The target is a SUF system NifU family Fe-S cluster assembly protein from Aliikangiella, or possibly one domain of it: MSLKQLYQQTIKQHSQSPIGANAQFTPTHQAEGYNPSCGDELDIYLQLEPTKSASTTQIKAIGFHSDACAICTASASMLCEHSEGKTVEELQKCVDDLSISIKNRTTLSESLCTSSPLNCLTAVSAYPSRINCALLPWQTLGRALQTAQKSTQS

The starting design is a 65-residue minibinder: DEEREEFMQEMLAVLEELGPEAAEEFRRKMREFMEEVRGKGLSRREKEDRIFFMFLDFIEEVENN

In silico complex, binder last:
């Protein structure tokens, strides 16, 4: 099985059985995303829990609702899968790295976001009209996380 | 709507790099699909998604030959 075949299978699986879709929990943070170019809409919602470390907060639960194309839905599913067990800091770095990689048509850096499923999203750069579909969930997560950073201290 | 047509052309451009016969064959498969689903109540997005999955499957077939 070629790397391209693996990427295809990964996108189809995530689109058809999306991880985190309509997950049931009481969220602490939420953001909405809309892509006017393709009409995709989604909400990313999550529970953050502080750790005992100062400034460290991690994902307890994450989910989404979407009315979106297969590429956006697959991207949101990979986002939910990747976010499990990550700190807010790790996720913000990943949002930035993935956005840069897709827009510049490069592979993900060796640093933080080298997960196999996320690499398949960089292949979307071959379809410029769909780049924003792939980015929307990650940009929406970035907005939700920014709200969390304001609320962690008294 | 213009974004949808751009995506279709982007997919066909990828196929043209594999060979002009591949692009022609995929256009035929796409026309057959659209006729098959005519009047079946599929949303525009559902049709576009299925065409994309057909495209990915087709690339796999072409590359395996």
């Amino acid at each position: 099985m070629s790397l391209k075949q693996l990427y295809q299978q990964t996108i189809k699986q995530h689109s058809q059985s999306p991880i985190g879709a309509n997950a049931q929990f009481t969220p602490t943070h939420q953001a909405e995303g809309y892509n006017p170019s393709c009409g995709d809409e989604l909400d990313i919602y999550l529970q953050l829990e502080p750790t005992k470390s100062a400034s460290t907060t991690q994902i307890k639960a994450i989910g989404f609702h979407s009315d979106a194309c297969a590429i956006c839905t697959a991207s949101a599913s990979m986002l939910c899968e990747h976010s499990e067990g990550k700190t807010v800091e790790e996720l913000q770095k990943c949002v930035d790295d993935l956005s840069i990689s897709i827009k510049n048509r490069t592979t993900l850096s060796e640093s933080l976001c080298t997960s196999s499923p996320l690499n398949c999203l960089t292949a979307v750069s071959a379809y410029p009209s769909r780049i924003n579909c792939a980015l929307l969930p990650w940009q929406t997560l970035g907005r939700a996380l920014q709200t969390a950073q304001k609320s962690t201290q008294s | 709507d213009e974004e949808r047509e751009e995506f279709m052309q982007e997919m066909l451009a990828v196929l043209e790099e594999l060979g002009p016969e591949a692009a022609e064959e995929f256009r035929r498969k796409m026309r057959e699909f659209m006729e098959e689903v005519r009047g079946k109540g599929l949303s525009r997005r559902e049709k576009e998604d299925r065409i994309f999955f057909m495209f990915l499957d087709f690339i796999e077939e072409v590359e395996n030959n």

The binder meets the site with two helices. Helix 1 lies against the target's S37 and its Y127–R130 stretch. Helix 3 runs from target D40 and D67–I71 to the target's N-terminal helix, around K4–K12. Every structure here is computed, and every binding outcome is inferred from those structures without measurement. Each variant is built on and compared with the best design so far, the incumbent. Mutations are always in the binder, and target residues are marked as such.

The first variant is E21Q+F53Y. E21, in helix 2, has no steady target contact, while F53, in helix 3, packs against target K12 and A70. Where these mutations are made, predicted affinity climbs, and the variant becomes the incumbent. Q21 stays off the interface. Y53 keeps the old contacts, reaches target Q16 and hydrogen-bonds to target S15. Its hydroxyl may suit this polar edge, although the two mutations are not separated.

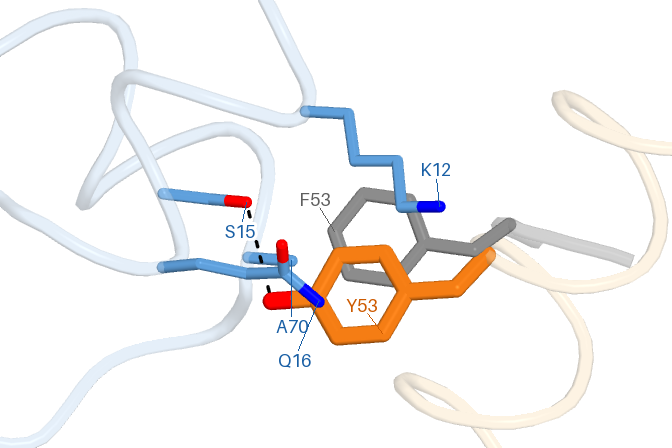
F53Y beside target K12, S15, Q16 and A70, with the old side chain gray, the new one orange and target residues blue. Each close-up shows one of several predicted models, with close polar atoms joined by dashes; the text counts only contacts that most of the models share.

R4I+L56Y changes R4, which has no steady contact from helix 1, and L56, which rests on target Q8 and K12 from helix 3. In this variant, the modelled hold on the target is weaker. Y56 adds target I11 and E6 settles against target S129, but E3 leaves target S37. The larger ring may nudge the binder out of its best fit, though R4I could also contribute.

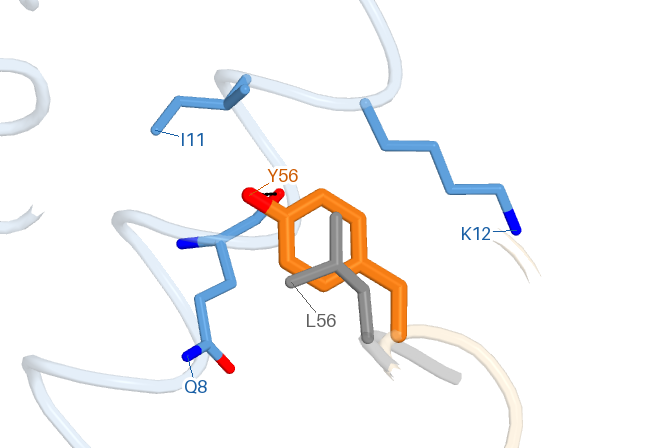
L56Y with target Q8, I11 and K12.

Next comes E10V+V14Y+F55M+L56W. E10 lies along target Y127–S129 and hydrogen-bonds to S129, including its backbone. V14 grazes target A126 and Y127, F55 packs on target Y127, and L56 on target Q8 and K12. With these mutations in the binder, predicted affinity falls sharply, and no reliable complex emerges. Valine cannot make the glutamate's hydrogen bonds, and the new rings may crowd the interface, but no single cause can be assigned.

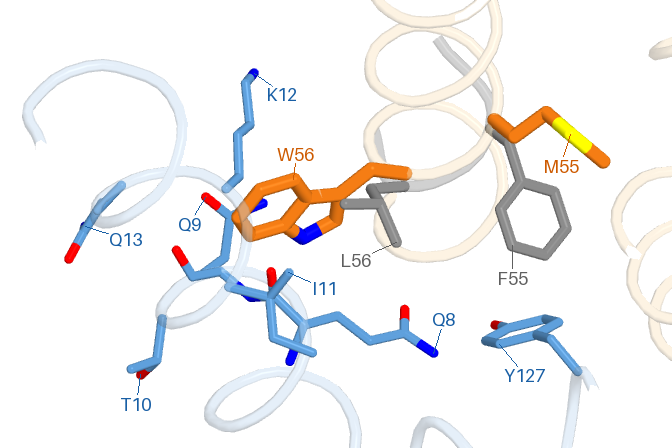
L56W and F55M, overlaid on the incumbent's pose, with target Q8–Q13 and Y127.

E6D+E60G alters two peripheral glutamates: E6 brushes target S129, and E60 brushes target Q5 and Q9. Against the target, this form is predicted to perform on a par with the incumbent, which stays. D6 still skims target S129, and G60 sits near target Q5 and Q8. Neither glutamate appears to contribute much.

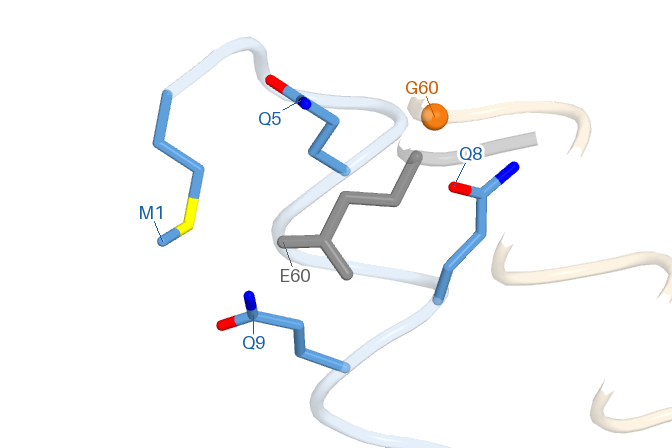
E60G with target M1, Q5, Q8 and Q9.

In E3Q+K29R+F55H+E63L, the outgoing E3 touches target S37, F55 target Y127 and E63 target Q5, while K29 has no steady contact. Of the two designs, the better predicted binder is the variant, which takes over as incumbent. H55 both packs against and hydrogen-bonds to target Y127, and F52 now meets that tyrosine too. Q3 only skims target S37, S129 and R130, L63 rests on target Q5, and R29 stays clear. Histidine offers a polar partner within a flat ring, a plausible source of the gain, though it is not tested alone.

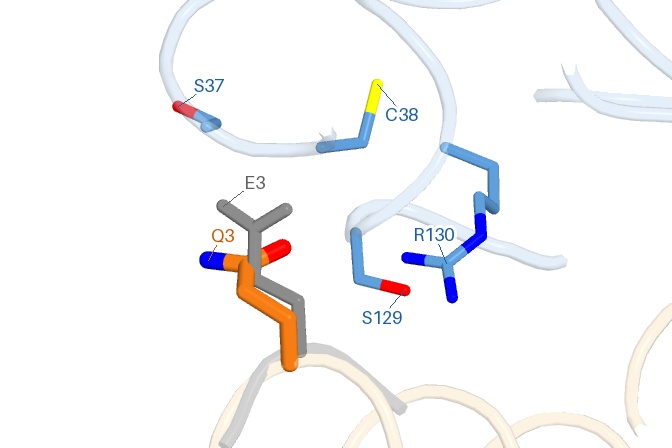
E3Q with target S37, C38, S129 and R130.

Q3D+E10R+H55M+D57Y replaces the lightly engaged Q3, the hydrogen-bonding E10 and H55 at target S129 and Y127 respectively, and D57, which forms a salt bridge with target K12. Where these mutations are made, computed affinity drops steeply, and the binder has no dependable placement. Losing polar anchors on both helices at once probably explains this.

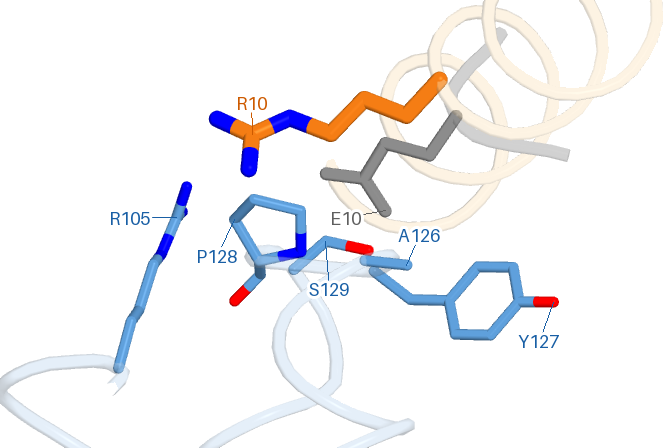
E10R, overlaid on the incumbent's pose, with target R105 and A126–S129.

R4L+M30Q changes R4, now just within reach of target R130, and M30, a helix 2 residue without steady target contact. In this variant, the predicted hold is stronger, and both mutations are carried forward. Neither new residue engages the target steadily. Elsewhere, Q3 hydrogen-bonds to the backbone of target S37 and V14 packs on target A126, while F7 leaves target I71 and M11 leaves target Y127. The effect seems indirect, and the contacts do not settle its cause.

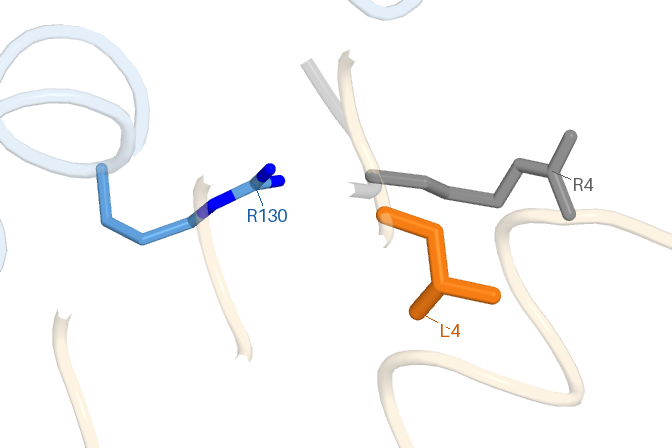
R4L with target R130.

F7S+E10R concerns helix 1, where F7 packs against target Y127 and R130 and E10 hydrogen-bonds to target S129. With this pair in the binder, predicted affinity falls a long way, leaving no trustworthy pose. Serine gives up the ring's packing surface. Arginine cannot accept hydrogen bonds as a carboxylate does, and it brings positive charge near target R130. Either change could loosen the helix.

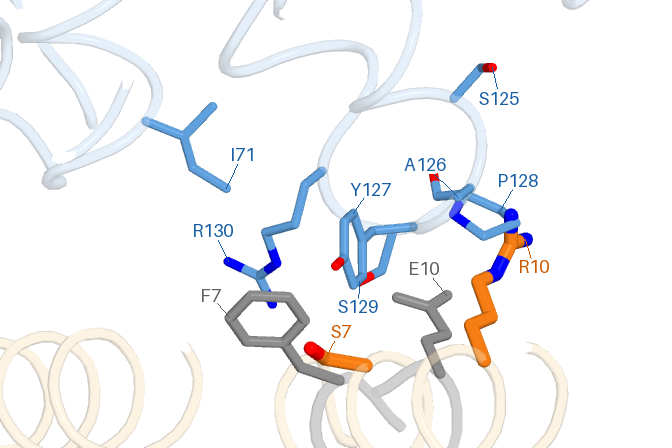
E10R and F7S, overlaid on the incumbent's pose, with target I71 and S125–R130.

R45E+D49E concerns helix 3. R45 forms salt bridges with target D40 and D67, hydrogen-bonds to the D67 backbone and lies along target D67–C69. D49 packs on target C69 and A70 and hydrogen-bonds to the A70 backbone. This form is predicted to perform far worse than the incumbent. The binder shifts, bringing E45 to target S129 and E49 into a salt bridge with target R130. F52 gains target I11, and Q3 loses its bond to target S37. Repulsion between E45 and the target's aspartates is a likely cause, and the longer E49 may fit the backbone site poorly.

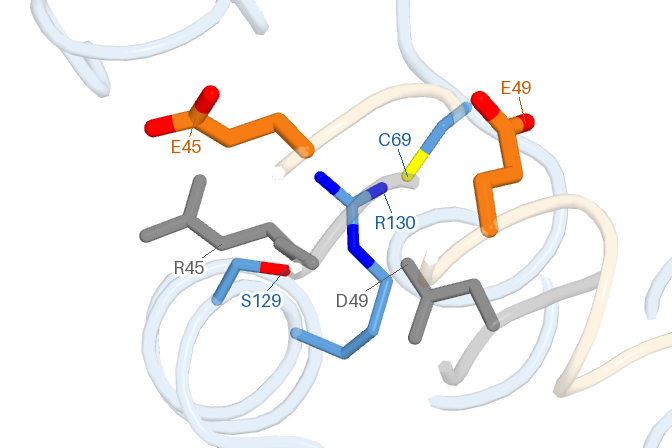
R45E and D49E, with the incumbent overlaid on the variant's pose, beside target C69, S129 and R130.

E48R+D49E changes E48, the salt-bridge partner of target R130, along with D49 at target C69 and A70. Of the two designs, the incumbent is by far the better predicted binder, and the variant cannot be placed with confidence. R48 would set like charges together. D49E is shared with the previous variant, so the extra methylene may also matter.

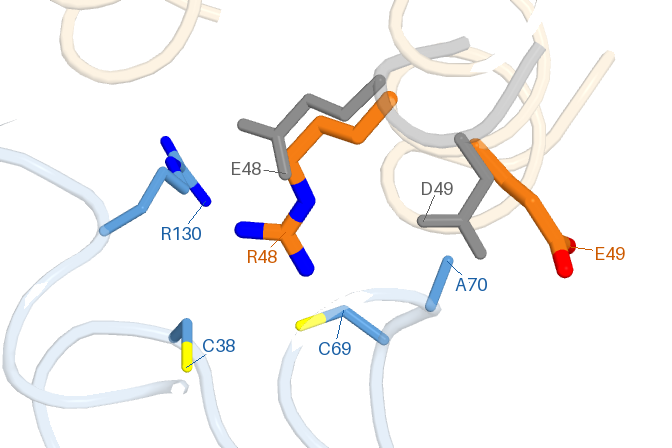
D49E and E48R, overlaid on the incumbent's pose, with target C38, C69, A70 and R130.

F7R+R45E+I59L+L63F replaces F7 at target Y127 and R130, and R45 at target D40 and D67. It also changes I59, which grazes target Q8 and Y127, and L63, now resting on target K4. Where these mutations are made, expected affinity plunges, with no credible pose. R7 and E45 would each face a target charge of their own sign, which probably outweighs the hydrophobic swaps.

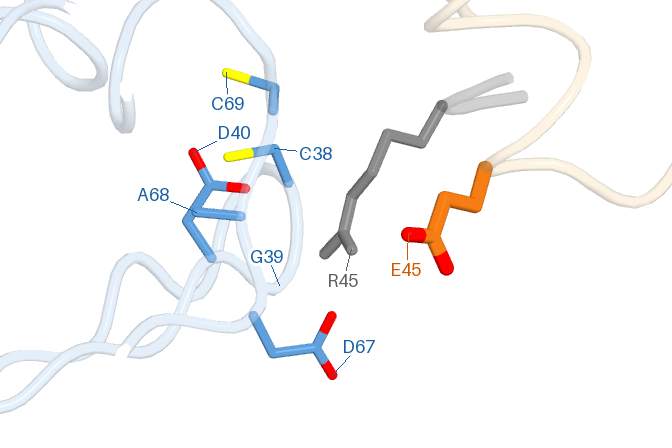
R45E, overlaid on the incumbent's pose, with target C38–D40 and D67–C69.

E6R+H55F changes E6, which packs on target S129, and H55, which packs on and hydrogen-bonds to target Y127. In this variant, the modelled hold is weaker. R6 and F55 keep the packing, but the hydrogen bond disappears and V14 leaves target A126. This supports a role for the histidine's polarity, though the added positive charge at position 6 may share the blame.

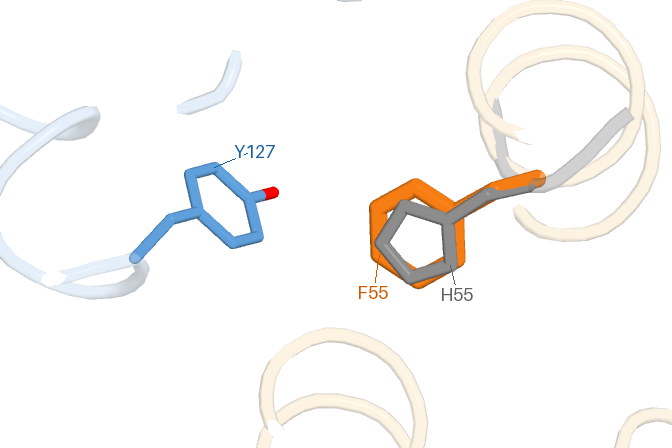
H55F with target Y127.

R44F+H55I alters R44, in light contact with target S37 and C38, and again H55 at target Y127. With these mutations in the binder, predicted affinity falls. F44 grazes target R130, and I55 packs on target Y127 without a hydrogen bond. M11 gains target Y127, E48 packs on target R130, and F52 moves from target Y127 to I11. The missing hydrogen bond is common to this variant and the previous one, suggesting that nonpolar packing does not replace it.

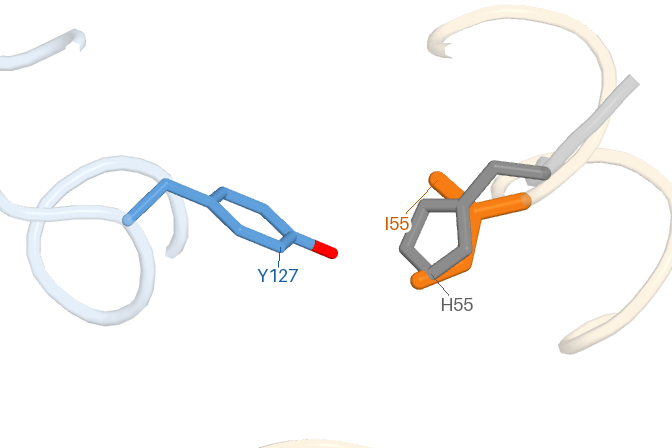
H55I with target Y127.

E48A+Y53H replaces E48, paired with target R130, and Y53, which packs on target K12, Q16 and A70 and hydrogen-bonds to target S15. This form is computed to perform far worse than the incumbent. The pose moves, neither new residue holds a steady contact, and V14 loses target A126. Removing the salt bridge while shrinking the ring probably leaves helix 3 poorly anchored.

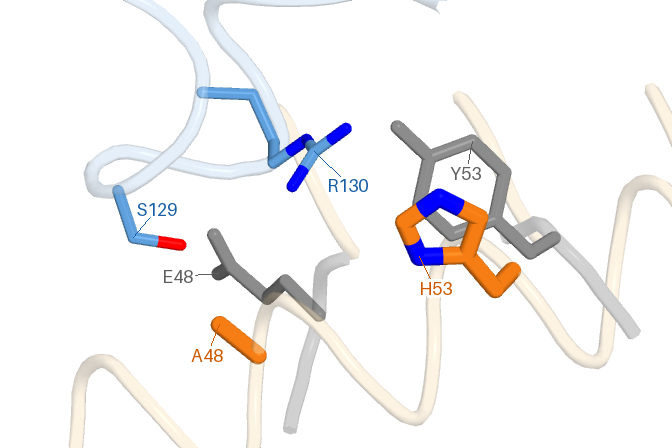
Y53H and E48A, with the incumbent overlaid on the variant's pose, beside target S129 and R130.

E6M+F7Y+Y53F+L63F changes E6 at target S129, F7 at target Y127 and R130, Y53 at target K12, S15, Q16 and A70, and L63 at target K4. Neither design is clearly the better predicted binder, so the incumbent remains. M6 and Y7 keep their partners, and F63 adds target Q5. F53 packs on target K12, S15 and A70 without the hydrogen bond. The ring at 53 may therefore matter more than its hydroxyl, unless the other mutations offset a loss.

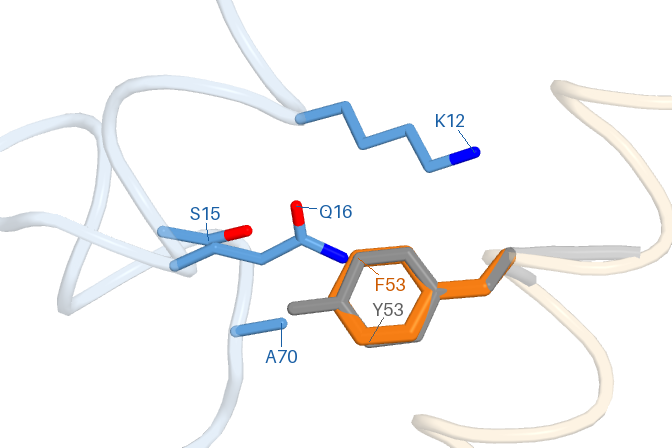
Y53F with target K12, S15, Q16 and A70.

E10K+R45L+Y53L+L63T replaces E10 at target S129, R45 at target D40 and D67, Y53 between target K12 and A70, and L63 at target K4. Where these mutations are made, predicted affinity drops heavily, and no reliable pose remains. The variant gives up a carboxylate's hydrogen bonds, the arginine's salt bridges and an aromatic ring together, so their individual costs are unknown.

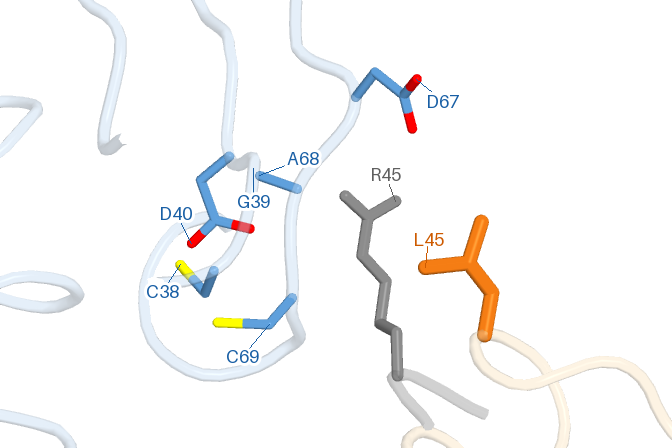
R45L, overlaid on the incumbent's pose, with target C38–D40 and D67–C69.

The best design overall carries E3Q+R4L+E21Q+K29R+M30Q+F53Y+F55H+E63L. It is predicted to bind far better than the starting design, with a confidently modelled interface.

Its sequence is: DEQLEEFMQEMLAVLEELGPQAAEEFRRRQREFMEEVRGKGLSRREKEDRIFYMHLDFIEEVLNN

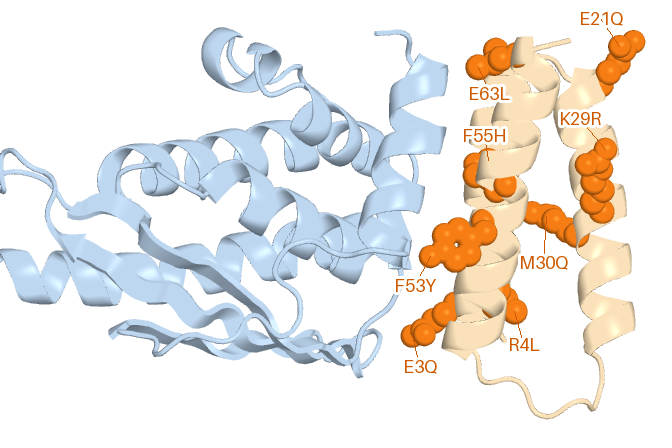
The final complex, with the target pale blue, the binder pale orange and side chains that differ from the start shown as orange spheres.

The predictions favor a binder that grips the target's Y127–R130 stretch from both helices, although every variant combines mutations and each positional preference is an inference. Helix 1 does best with an aromatic ring at 7 against target Y127 and R130, and glutamate at 10 for target S129. Helix 3 does best with glutamate at 48 for target R130 and histidine at 55 to hydrogen-bond to target Y127. That helix also favors arginine at 45 for target D40 and D67, the short aspartate at 49 for the target A70 backbone, and tyrosine or phenylalanine at 53 against target K12 and A70. F52 on target I71 and Y127, and D57 paired with target K12, complete the modelled interface.

Positions 6, 60 and 63 appear more tolerant. The predictions argue against removing or reversing the charges at 10, 45 and 48, lengthening D49, shrinking or removing the rings at 7 and 53, placing a nonpolar residue at 55, and replacing L56 with a bulky aromatic.